# Fitting an antibody to the helices of a Comamonas DUF3077 protein

The site on this DUF3077 domain-containing protein from Comamonas mixes small alanines, larger hydrophobic side chains and charges of both signs along its helices. An antibody Fv has to cover the nonpolar surface without stranding those charges away from water or a partner. All structures and binding effects here are computed predictions, not measurements.

Target: MNMPSDEIFIQVQELSNKLLQVLGNAETGIALNALMTAYLNAAKQRGCLDQVARACNAMASAADMLQAEIRNQSAQMPEADALPPSYLH

Starting design: VH: QVQLQESGPGLVKPSETLSLTCTVSGGSISSVFLAWGWIRQPPGKGLEWIGSINYRGYSFYNPSLKSRVTISVDTSKNQFSLKMNSMTAADTAVYYCARVRVTLKRLVLLDFDAYIDYWGQGTLVTVSS VL: QSALTQPPSVSGAPGQRVAISCTGSSANIGIDLTVHWYQQLPRTAPKLLIYGNNKRPSGVPDRFSGSQSGTSASLVITGLQPEDEADYFCQSTAPGDIGLVFGTGTKVTVL

Predicted complex (target, then binder):
Amino acid sequence: MNMPSDEIFIQVQELSNKLLQVLGNAETGIALNALMTAYLNAAKQRGCLDQVARACNAMASAADMLQAEIRNQSAQMPEADALPPSYLH
Amino acid sequence: QVQLQESGPGLVKPSETLSLTCTVSGGSISSVFLAWGWIRQPPGKGLEWIGSINYRGYSFYNPSLKSRVTISVDTSKNQFSLKMNSMTAADTAVYYCARVRVTLKRLVLLDFDAYIDYWGQGTLVTVSS
Amino acid sequence: QSALTQPPSVSGAPGQRVAISCTGSSANIGIDLTVHWYQQLPRTAPKLLIYGNNKRPSGVPDRFSGSQSGTSASLVITGLQPEDEADYFCQSTAPGDIGLVFGTGTKVTVL
């Protein structure tokens, strides 16, 4: 796989934003499961199922790193002012 | 201070399976920001990443070796291991275990950065009849 | 399969400056290239020399410096010393995961 350029990053971010607009105010469980279902269906249709395990494990690591950063920031804040819940969706 | 030590046989017959273990001392093997890697270097040649195992126990492999490599971790012994099937003379190399530090640079494309902050001493594995 | 390209060797006299380039393929080079460097003294394991393009771990002399510009990275050794005679490898991360990609290696000879 070639290293991404800024143009590829921009295209991915723009498409991601459009997908988020489609989800709108859907209930969180529905929205996240819809995205996971679409991901797996797209991978199947495009012949990429053999890459799914690696990609999902990379995503899990990313999520754990983000969660660790959130906990570190909260542990350093004054007791009364934790990060707003809306920031964590 | 963290130290890594490879152990295993130095001589392997062709077609046999290489089995190496890396023992980690001076630090825990479990951390979301760390992975544990195997790298090899044929005599007089460059470095080749074989694979790494993350804190969840998932292994990432060099695509050119993936079909014959398995990396595993034993957290109770603070060890991780390499198995490589179907060894040939071309696999003769010094094998290093390594601590890999991992960060996420940005969410888009899961843009990780990874580098080795501690290397083992290396162990020569010769494949010969 | 997509090794980073380095010159096979560079040389300099004691006290001089040498530079080692590290380049990915044109399709693999982006603005976000992050490169790390390792020094391998004869018959020893490699050792982290520079990380994050330009950061020195504790104990690495400031005569070693790294930089990145556009599609390439560079390691510079100033005030070259006999003990700097070693192999030097750059390394980046494969796109989209934590896979390590090493450069082809550069032998530094001190004349």
């Amino acid at each position: 796989m070639n290293m991404p350029s800024d143009e590829i990053f921009i295209q991915v971010q723009e498409l991601s934003n459009k997908l988020l607009q489609v989800l709108g105010n859907a209930e969180t469980g529905i929205a996240l499961n819809a995205l996971m279902t679409a991901y797996l269906n797209a991978a199947k249709q495009r012949g990429c199922l053999d890459q799914v395990a690696r990609a999902c494990n990379a995503m899990a690591s990313a999520a754990d790193m983000l969660q660790a950063e959130i906990r570190n920031q909260s542990a350093q804040m004054p007791e009364a002012d934790a990060l707003p819940p809306s920031y964590l969706h | 201070q963290v130290q890594l030590q490879e152990s295993g046989p130095g001589l392997v017959k062709p077609s046999e399976t290489l089995s190496l273990t890396c023992t980690v001392s001076g630090g825990s093997i479990s951390s979301v920001f760390l992975a544990w890697g195997w790298i090899r270097q044929p005599p007089g040649k460059g470095l080749e990443w074989i694979g790494s195992i993350n804190y969840r126990g998932y292994s990432f492999y060099n695509p050119s070796l993936k079909s014959r490599v398995t990396i595993s971790v034993d957290t109770s012994k603070n060890q991780f291991s390499l198995k490589m099937n179907s060894m040939t003379a071309a696999d003769t190399a010094v094998y290093y275990c390594a601590r890999v530090r991992v960060t996420l640079k940005r969410l888009v494309l899961l843009d990780f950065d990874a580098y080795i902050d501690y290397w083992g001493q290396g162990t020569l594995v010769t494949v010969s009849s | 399969q997509s090794a980073l390209t380095q010159p096979p060797s560079v040389s300099g006299a004691p006290g001089q400056r040498v530079a080692i380039s590290c380049t990915g393929s044109s399709a693999n080079i982006g603005i976000d290239l992050t490169v790390h460097w390792y020094q391998q003294l004869p018959r020893t394991a490699p050792k982290l020399l520079i990380y994050g393009n330009n950061k020195r771990p504790s104990g690495v002399p400031d005569r070693f410096s790294g930089s990145q510009s556009g599609t390439s990275a560079s390691l510079v050794i100033t005030g070259l010393q006999p003990e700097d005679e070693a192999d030097y490898f750059c390394q980046s991360t494969a796109p989209g995961d934590i896979g390590l990609v090493f450069g082809t290696g550069t032998k530094v000879t001190v004349l």

H: and L: mark the binder's heavy and light chains, and unprefixed residues are the target's. Numbering is sequential along each chain. Each variant is built on the running best, initially the starting design.

## 1. Two positions in CDR-H3

H:Leu104→Glu replaces a side chain resting on Ala62 and Leu66, and H:Val108→Tyr one resting on Phe9 and Val12. Carrying both, the binder is predicted to bind more weakly than the running best. No reliable pose emerges. A charge on a nonpolar patch or an oversized ring could be responsible.

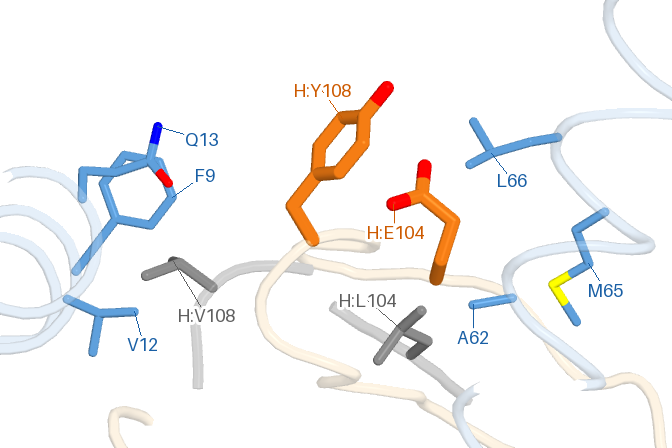
H:Leu104→Glu and H:Val108→Tyr with Phe9, Val12, Ala62 and Leu66, showing old side chains in gray, new ones in orange and target residues in blue. Here and below, any dashes link polar atoms that lie close in one sampled model; the text goes by what most predictions agree on, which may be fewer bonds.

## 2. CDR-H1 and CDR-H3

The edits are H:Val32→Phe, H:Arg106→Ile and H:Asp111→Lys. The valine lies against Asp64 and Met65, the arginine leans on Phe9, and the aspartate grazes it. Per the model, the set probably leaves recognition intact, and it is not kept. In a shifted pose, H:Phe32 only brushes Asp64 and H:Lys111 has no steady partner. H:Ile106 still covers Phe9, suggesting that this contact needs no charge.

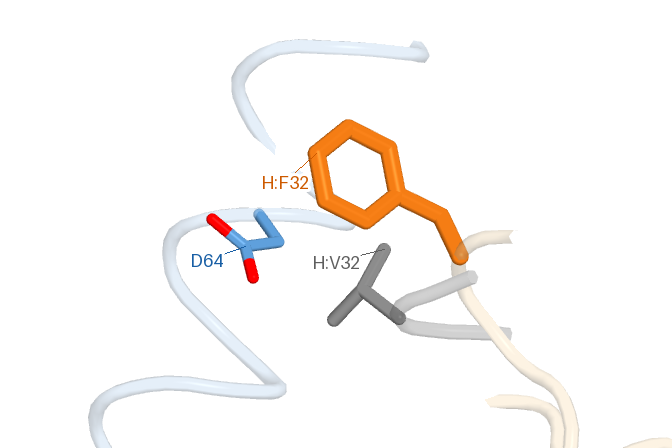
H:Val32→Phe with Asp64, the old binder overlaid on the new pose.

## 3. CDR-H3 and CDR-L1

H:Val108→Thr alters the contact with Phe9 and Val12, while L:Leu33→Gln changes a residue with no steady partner. These edits are predicted to leave binding as is, so the running best stands. Threonine, shaped much like valine, keeps both contacts and hydrogen-bonds to Gln13, perhaps just repaying the cost of desolvating its hydroxyl. L:Gln33 remains unengaged.

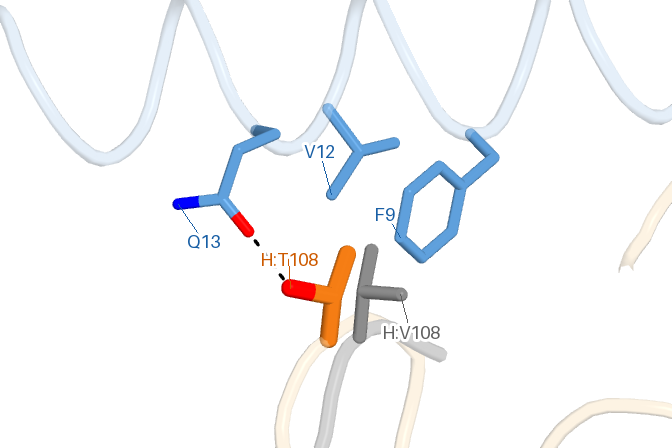
H:Val108→Thr with Phe9, Val12 and Gln13.

## 4. CDR-H3 and CDR-L3

H:Asp111→Phe replaces the acid grazing Phe9, and L:Thr93→Ser a residue without steady contact. The pair leaves the predicted hold on the target tighter and becomes the running best. H:Phe111 settles against Met3, Pro4 and Phe9, while L:Ser93 skims Met3. A ring plausibly suits this nonpolar patch better than a carboxylate, though neither edit is tested alone.

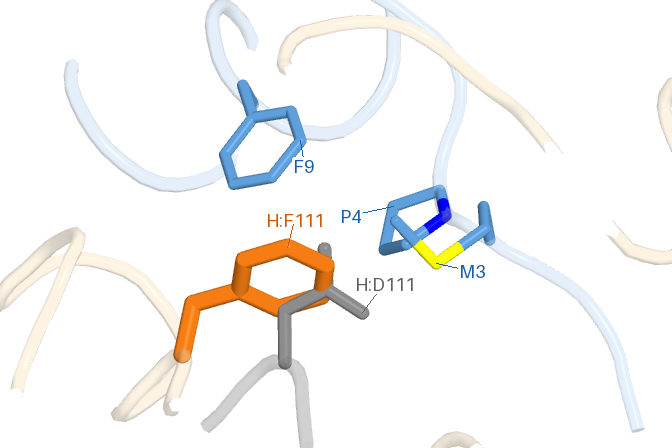
H:Asp111→Phe with Met3, Pro4 and Phe9.

## 5. Two heavy-chain rings

H:Tyr55→Phe removes a hydroxyl from a residue that contacts Ser61 and hydrogen-bonds to Asp64. H:Phe112→Ala removes a ring spanning Ala58, Ser61, Ala62 and Met65. Together they tend to leave predicted binding alone, and are not kept. Neither new residue holds a steady contact, but the pose moves, bringing H:Arg56 against Asp64 and H:Tyr58 against Ala60 and Ser61. That may offset the losses.

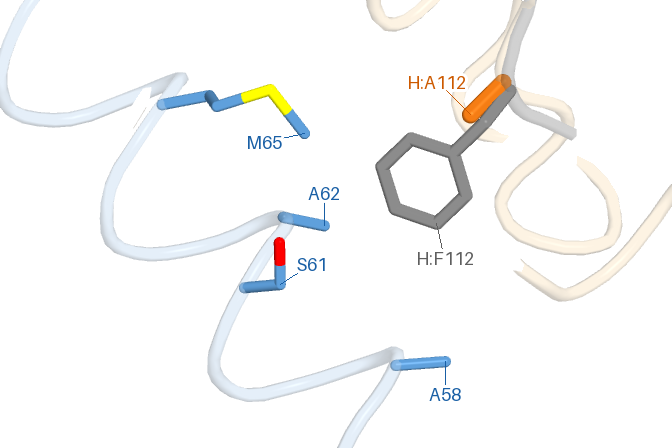
H:Phe112→Ala with Ala58, Ser61, Ala62 and Met65.

## 6. CDR-H1 and CDR-L3

This variant combines H:Phe33→Tyr, L:Ala94→Gln and L:Asp97→Tyr. The phenylalanine covers Met65 and Ala68, the alanine has no steady partner, and the aspartate, originally salt-bridged to Arg54, now only grazes it. The variant is expected to bind more strongly and becomes the running best.

H:Tyr33 retains Met65, L:Gln94 brushes Met1, and L:Tyr97 lies against Arg54, a pairing that can offer cation–π attraction. The binder also resettles: H:Tyr55 leaves Asp64, H:Arg56 presses against it, and the H:Ser59 backbone hydrogen-bonds to Asn57. Any of these changes could contribute.

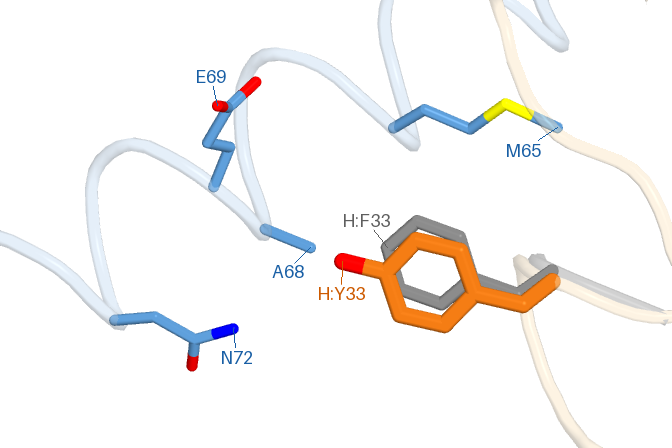
H:Phe33→Tyr with Met65, Ala68, Glu69 and Asn72.

## 7. CDR-H3 and CDR-L1

H:Leu104→Phe enlarges a residue contacting Ala62, Met65 and Leu66, and L:Ile31→Ala shortens one skimming Asp6. With these edits, the binder is predicted to be weaker than the running best, which stays. H:Phe104 loses Met65, and L:Ala31 grazes Ser5 and Phe9. H:Tyr55 returns to Asp64 and the H:Ser59 hydrogen bond disappears. A rigid ring may fit here less well than leucine.

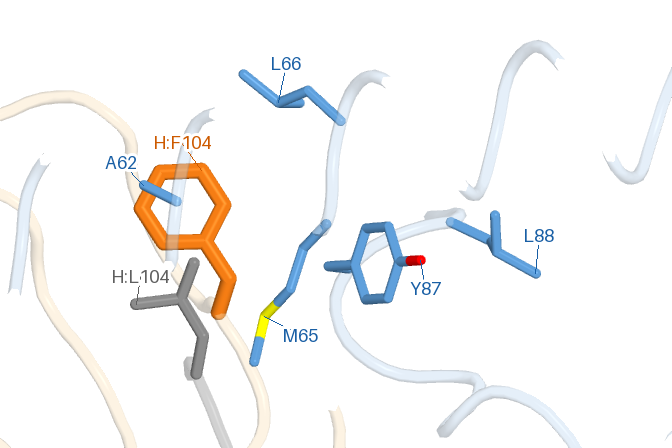
H:Leu104→Phe with Ala62, Met65 and Leu66.

## 8. CDR-H2 and CDR-L1

H:Phe60→Leu replaces a ring lying across Arg54, Asn57 and Ala58, and L:Ile31→Met changes the residue near Asp6. Per the model, the pair probably impairs recognition and is dropped. H:Leu60 reaches only Arg54, L:Met31 brushes Ser5, and the pose slips as in variant 7. Lost ring surface is a plausible cause, although both variants also remove L:Ile31.

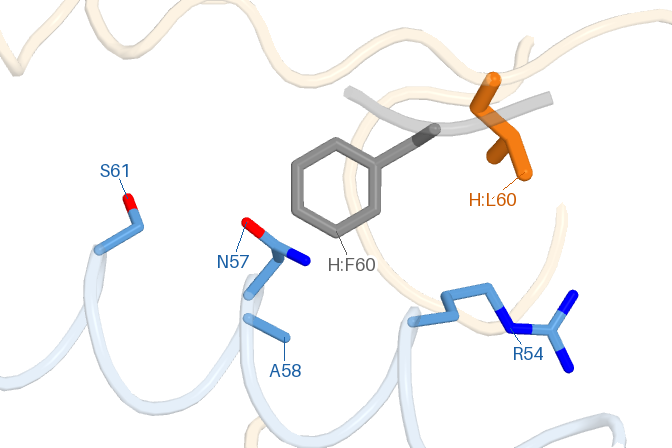
H:Phe60→Leu with Arg54, Asn57 and Ala58.

## 9. CDR-H3 and CDR-L3

H:Leu107→His and L:Ser93→Ile change residues with only glancing contacts, the first to Leu66 and His89, the second to Met3. These edits weaken predicted binding and are dropped. H:His107 sits against Leu66, L:Ile93 has no steady partner, and other binder residues pick up Pro85. The contacts do not explain the decline.

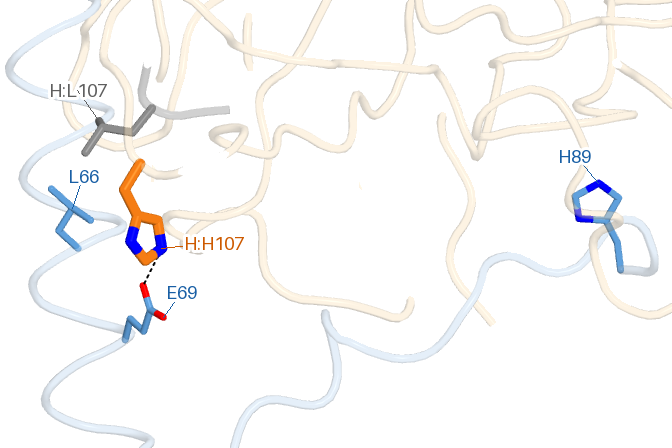
H:Leu107→His with Leu66, Glu69 and His89.

## 10. Three acidic side chains

The edits are H:Phe111→Asp, L:Gln94→Glu and L:Tyr97→Asp. In the running best, the phenylalanine has no steady contact, the glutamine grazes Met1, and the tyrosine rests on Arg54. The set leaves the modelled hold much looser and is discarded.

L:Asp97 forms a salt bridge with Arg54, but H:Asp111 only skims Phe9, L:Glu94 finds no partner, and H:Tyr33 loses Met65 as the pose moves. Desolvating three carboxylates near an acidic target may cost more than one salt bridge returns.

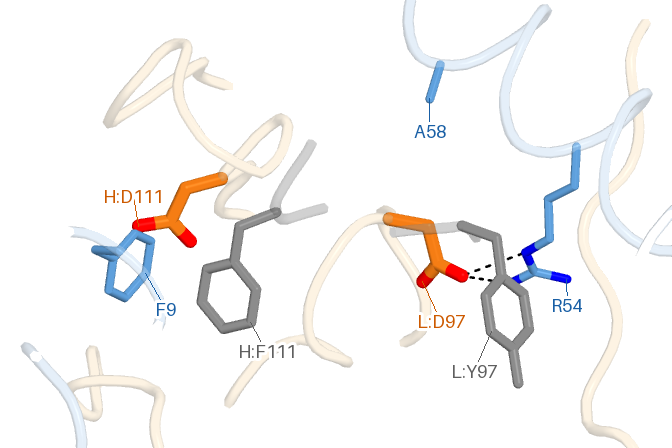
L:Tyr97→Asp and H:Phe111→Asp with Phe9, Arg54 and Ala58.

## 11. CDR-H2 and CDR-L3

Consider H:Arg56→Met, at the salt bridge to Asp64, together with L:Gly96→Pro, at a residue skimming Ala58. They tend to worsen predicted binding sharply and are not kept. H:Met56 only grazes Asp64, while L:Pro96 meets Met1 and Arg54. The lost charge pair is a likely cause, and proline may also strain the loop.

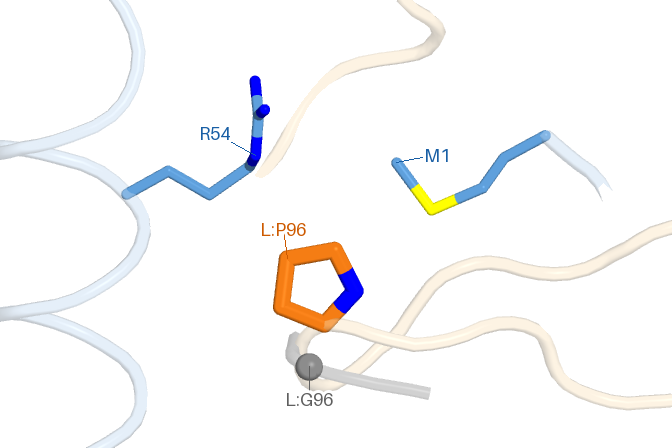
L:Gly96→Pro with Met1 and Arg54.

## 12. CDR-H2 and CDR-H3

H:Tyr58→His shrinks a ring covering Asn57 and Ala60, and H:Arg106→Met neutralizes a residue on Phe9. This variant is expected to bind more weakly than the running best, which stays. H:His58 hydrogen-bonds to Asn57 but gives up Ala60, and the H:Ser59 bond is lost. H:Met106 keeps Phe9, as isoleucine does in variant 2, so the smaller ring is the likelier cause.

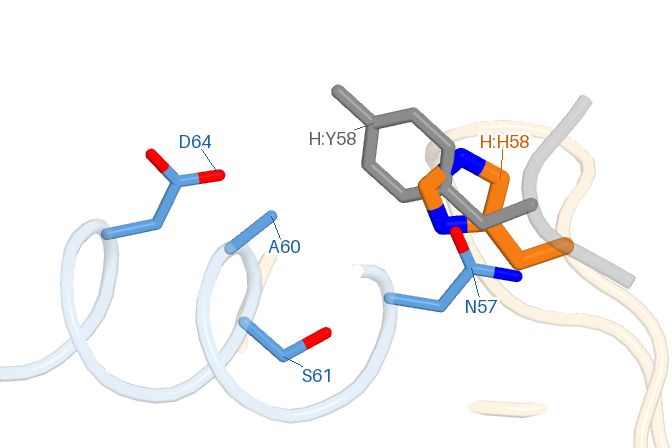
H:Tyr58→His with Asn57, Ala60, Ser61 and Asp64.

## 13. Three neighbors in CDR-H2

H:Tyr58→Thr, H:Ser59→Thr and H:Phe60→Val rewrite a stretch that covers Arg54, Asn57, Ala58 and Ala60 and hydrogen-bonds to Asn57. Carrying them, the binder is predicted to be weaker, so they are dropped. Of the three, only H:Thr58 holds a contact, with Asn57, and the shifted pose takes L:Tyr97 off Arg54. Short, branched side chains seem unable to cover the helix as the rings do.

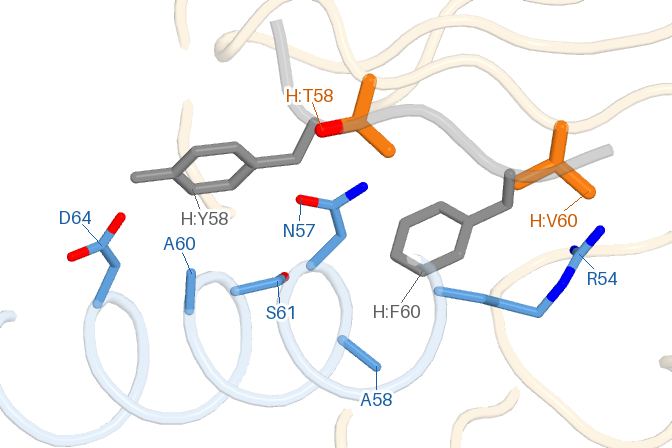
H:Tyr58→Thr and H:Phe60→Val with Arg54, Asn57, Ala58 and Ala60.

## 14. CDR-H3 and CDR-L1

H:Val102→Leu lengthens a side chain on Met65, and L:Ser26→Ala alters one brushing Met3. Per the model, the pair probably impairs recognition, and the running best stands. Despite its size, H:Leu102 only grazes Met65, and L:Ala26 has no steady contact. Valine's compact shape may fit better.

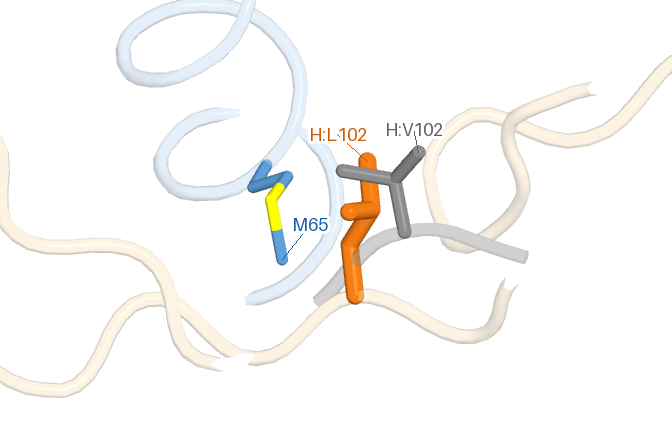
H:Val102→Leu with Met65.

## 15. Exchanging leucine and phenylalanine

H:Leu104→Phe and H:Phe112→Leu swap side chains that share Ala62 and Met65, while L:Asn28→Ser changes a residue skimming Pro4 and Ser5. These edits greatly weaken predicted binding and are discarded. Both heavy-chain positions lose Met65, H:Leu112 keeps only Ala58, and L:Ser28 is unengaged. Since variant 5 tolerates alanine at H:112, losing that ring is unlikely to be the whole cause. As in variant 7, H:Phe104 may fit poorly.

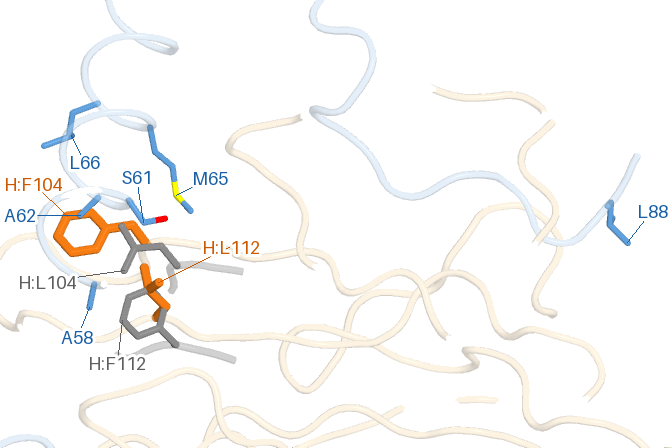
H:Phe112→Leu and H:Leu104→Phe with Ala58, Ala62, Met65 and Leu66.

## 16. Two serines

H:Asn54→Ser shortens a residue grazing Ser61. L:Asp32→Ser removes an acid that has no steady contact but lies near Asp6 in the starting design. The pair leaves the predicted hold tighter and becomes the running best. H:Ser54 has no steady partner, while L:Ser32 nestles against Phe9. Removing a charge near Asp6 may allow this closer approach, though the edits are not separated.

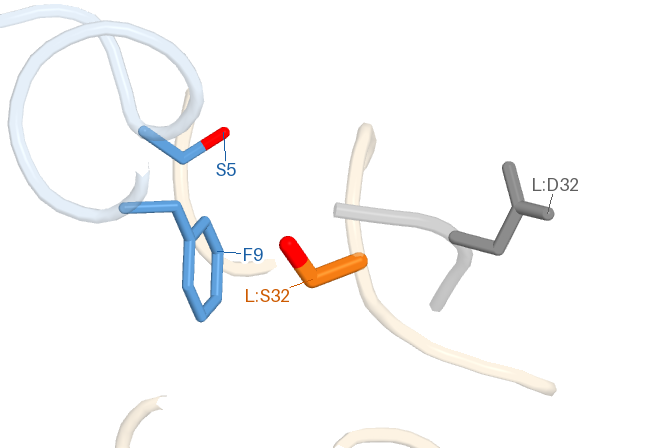
L:Asp32→Ser with Ser5 and Phe9.

## 17. CDR-H2 and CDR-L3

H:Phe60→Trp enlarges the ring on Arg54, Asn57 and Ala58, and L:Gly96→Lys replaces a glycine whose backbone hydrogen-bonds to Arg54. Together they tend to worsen predicted binding sharply and are dropped. H:Trp60 trades Ala58 for Ser61, while L:Lys96 loses the hydrogen bond and only skims Ala58. Crowding, or a positive charge beside Arg54, could be responsible.

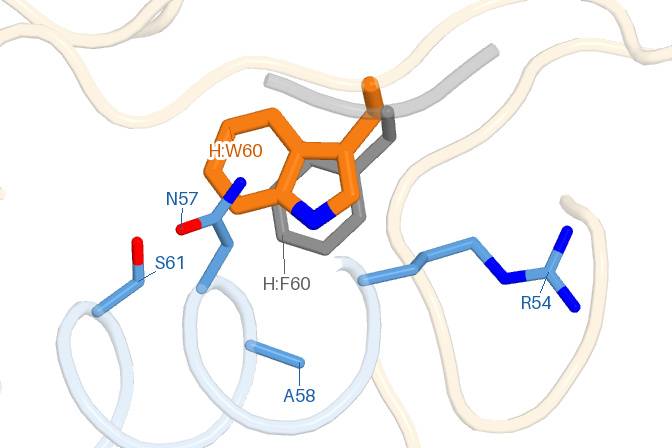
H:Phe60→Trp with Arg54, Asn57, Ala58 and Ser61.

## What this target wants from a binder

The best design overall is variant 16, which also carries the edits of variants 4 and 6. It is predicted to bind far better than the start, with moderate confidence in its interface.

Final design: VH: QVQLQESGPGLVKPSETLSLTCTVSGGSISSVYLAWGWIRQPPGKGLEWIGSISYRGYSFYNPSLKSRVTISVDTSKNQFSLKMNSMTAADTAVYYCARVRVTLKRLVLLFFDAYIDYWGQGTLVTVSS VL: QSALTQPPSVSGAPGQRVAISCTGSSANIGISLTVHWYQQLPRTAPKLLIYGNNKRPSGVPDRFSGSQSGTSASLVITGLQPEDEADYFCQSSQPGYIGLVFGTGTKVTVL

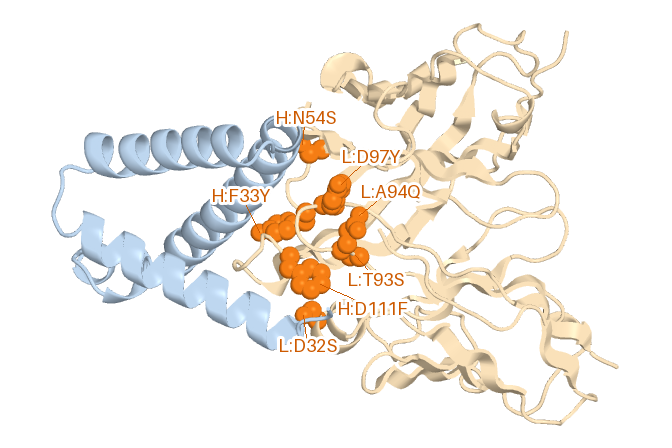
The final complex, with the target pale blue, the binder pale orange and side chains that differ from the start as orange spheres.

Because every variant combines edits, preferences at single positions remain inferences. Around Phe9, the predictions favor nonpolar cover, supplied by H:Val108, H:Leu109 and H:Phe111, with a small, neutral L:Ser32 alongside. From Ala58 to Leu66, they favor the fitted hydrophobic shapes of H:Val102, H:Leu104 and H:Leu110, with H:Tyr33 on Met65. H:Phe112 lies here too, but is replaceable in at least one combination.

From Arg54 to Ala60, the predictions favor aromatic rings at H:Tyr58, H:Phe60 and L:Tyr97, backed by main-chain hydrogen bonds from H:Ser59 and L:Gly96. They also favor keeping H:Arg56 as the counter-charge to Asp64.

They disfavor acids near Phe9 and Asp6, larger or charged side chains at H:104, extra length at H:102, and loss of the rings at H:58 and H:60. Both variants that replace L:Gly96 fare far worse in the predictions, so that glycine is best left in place.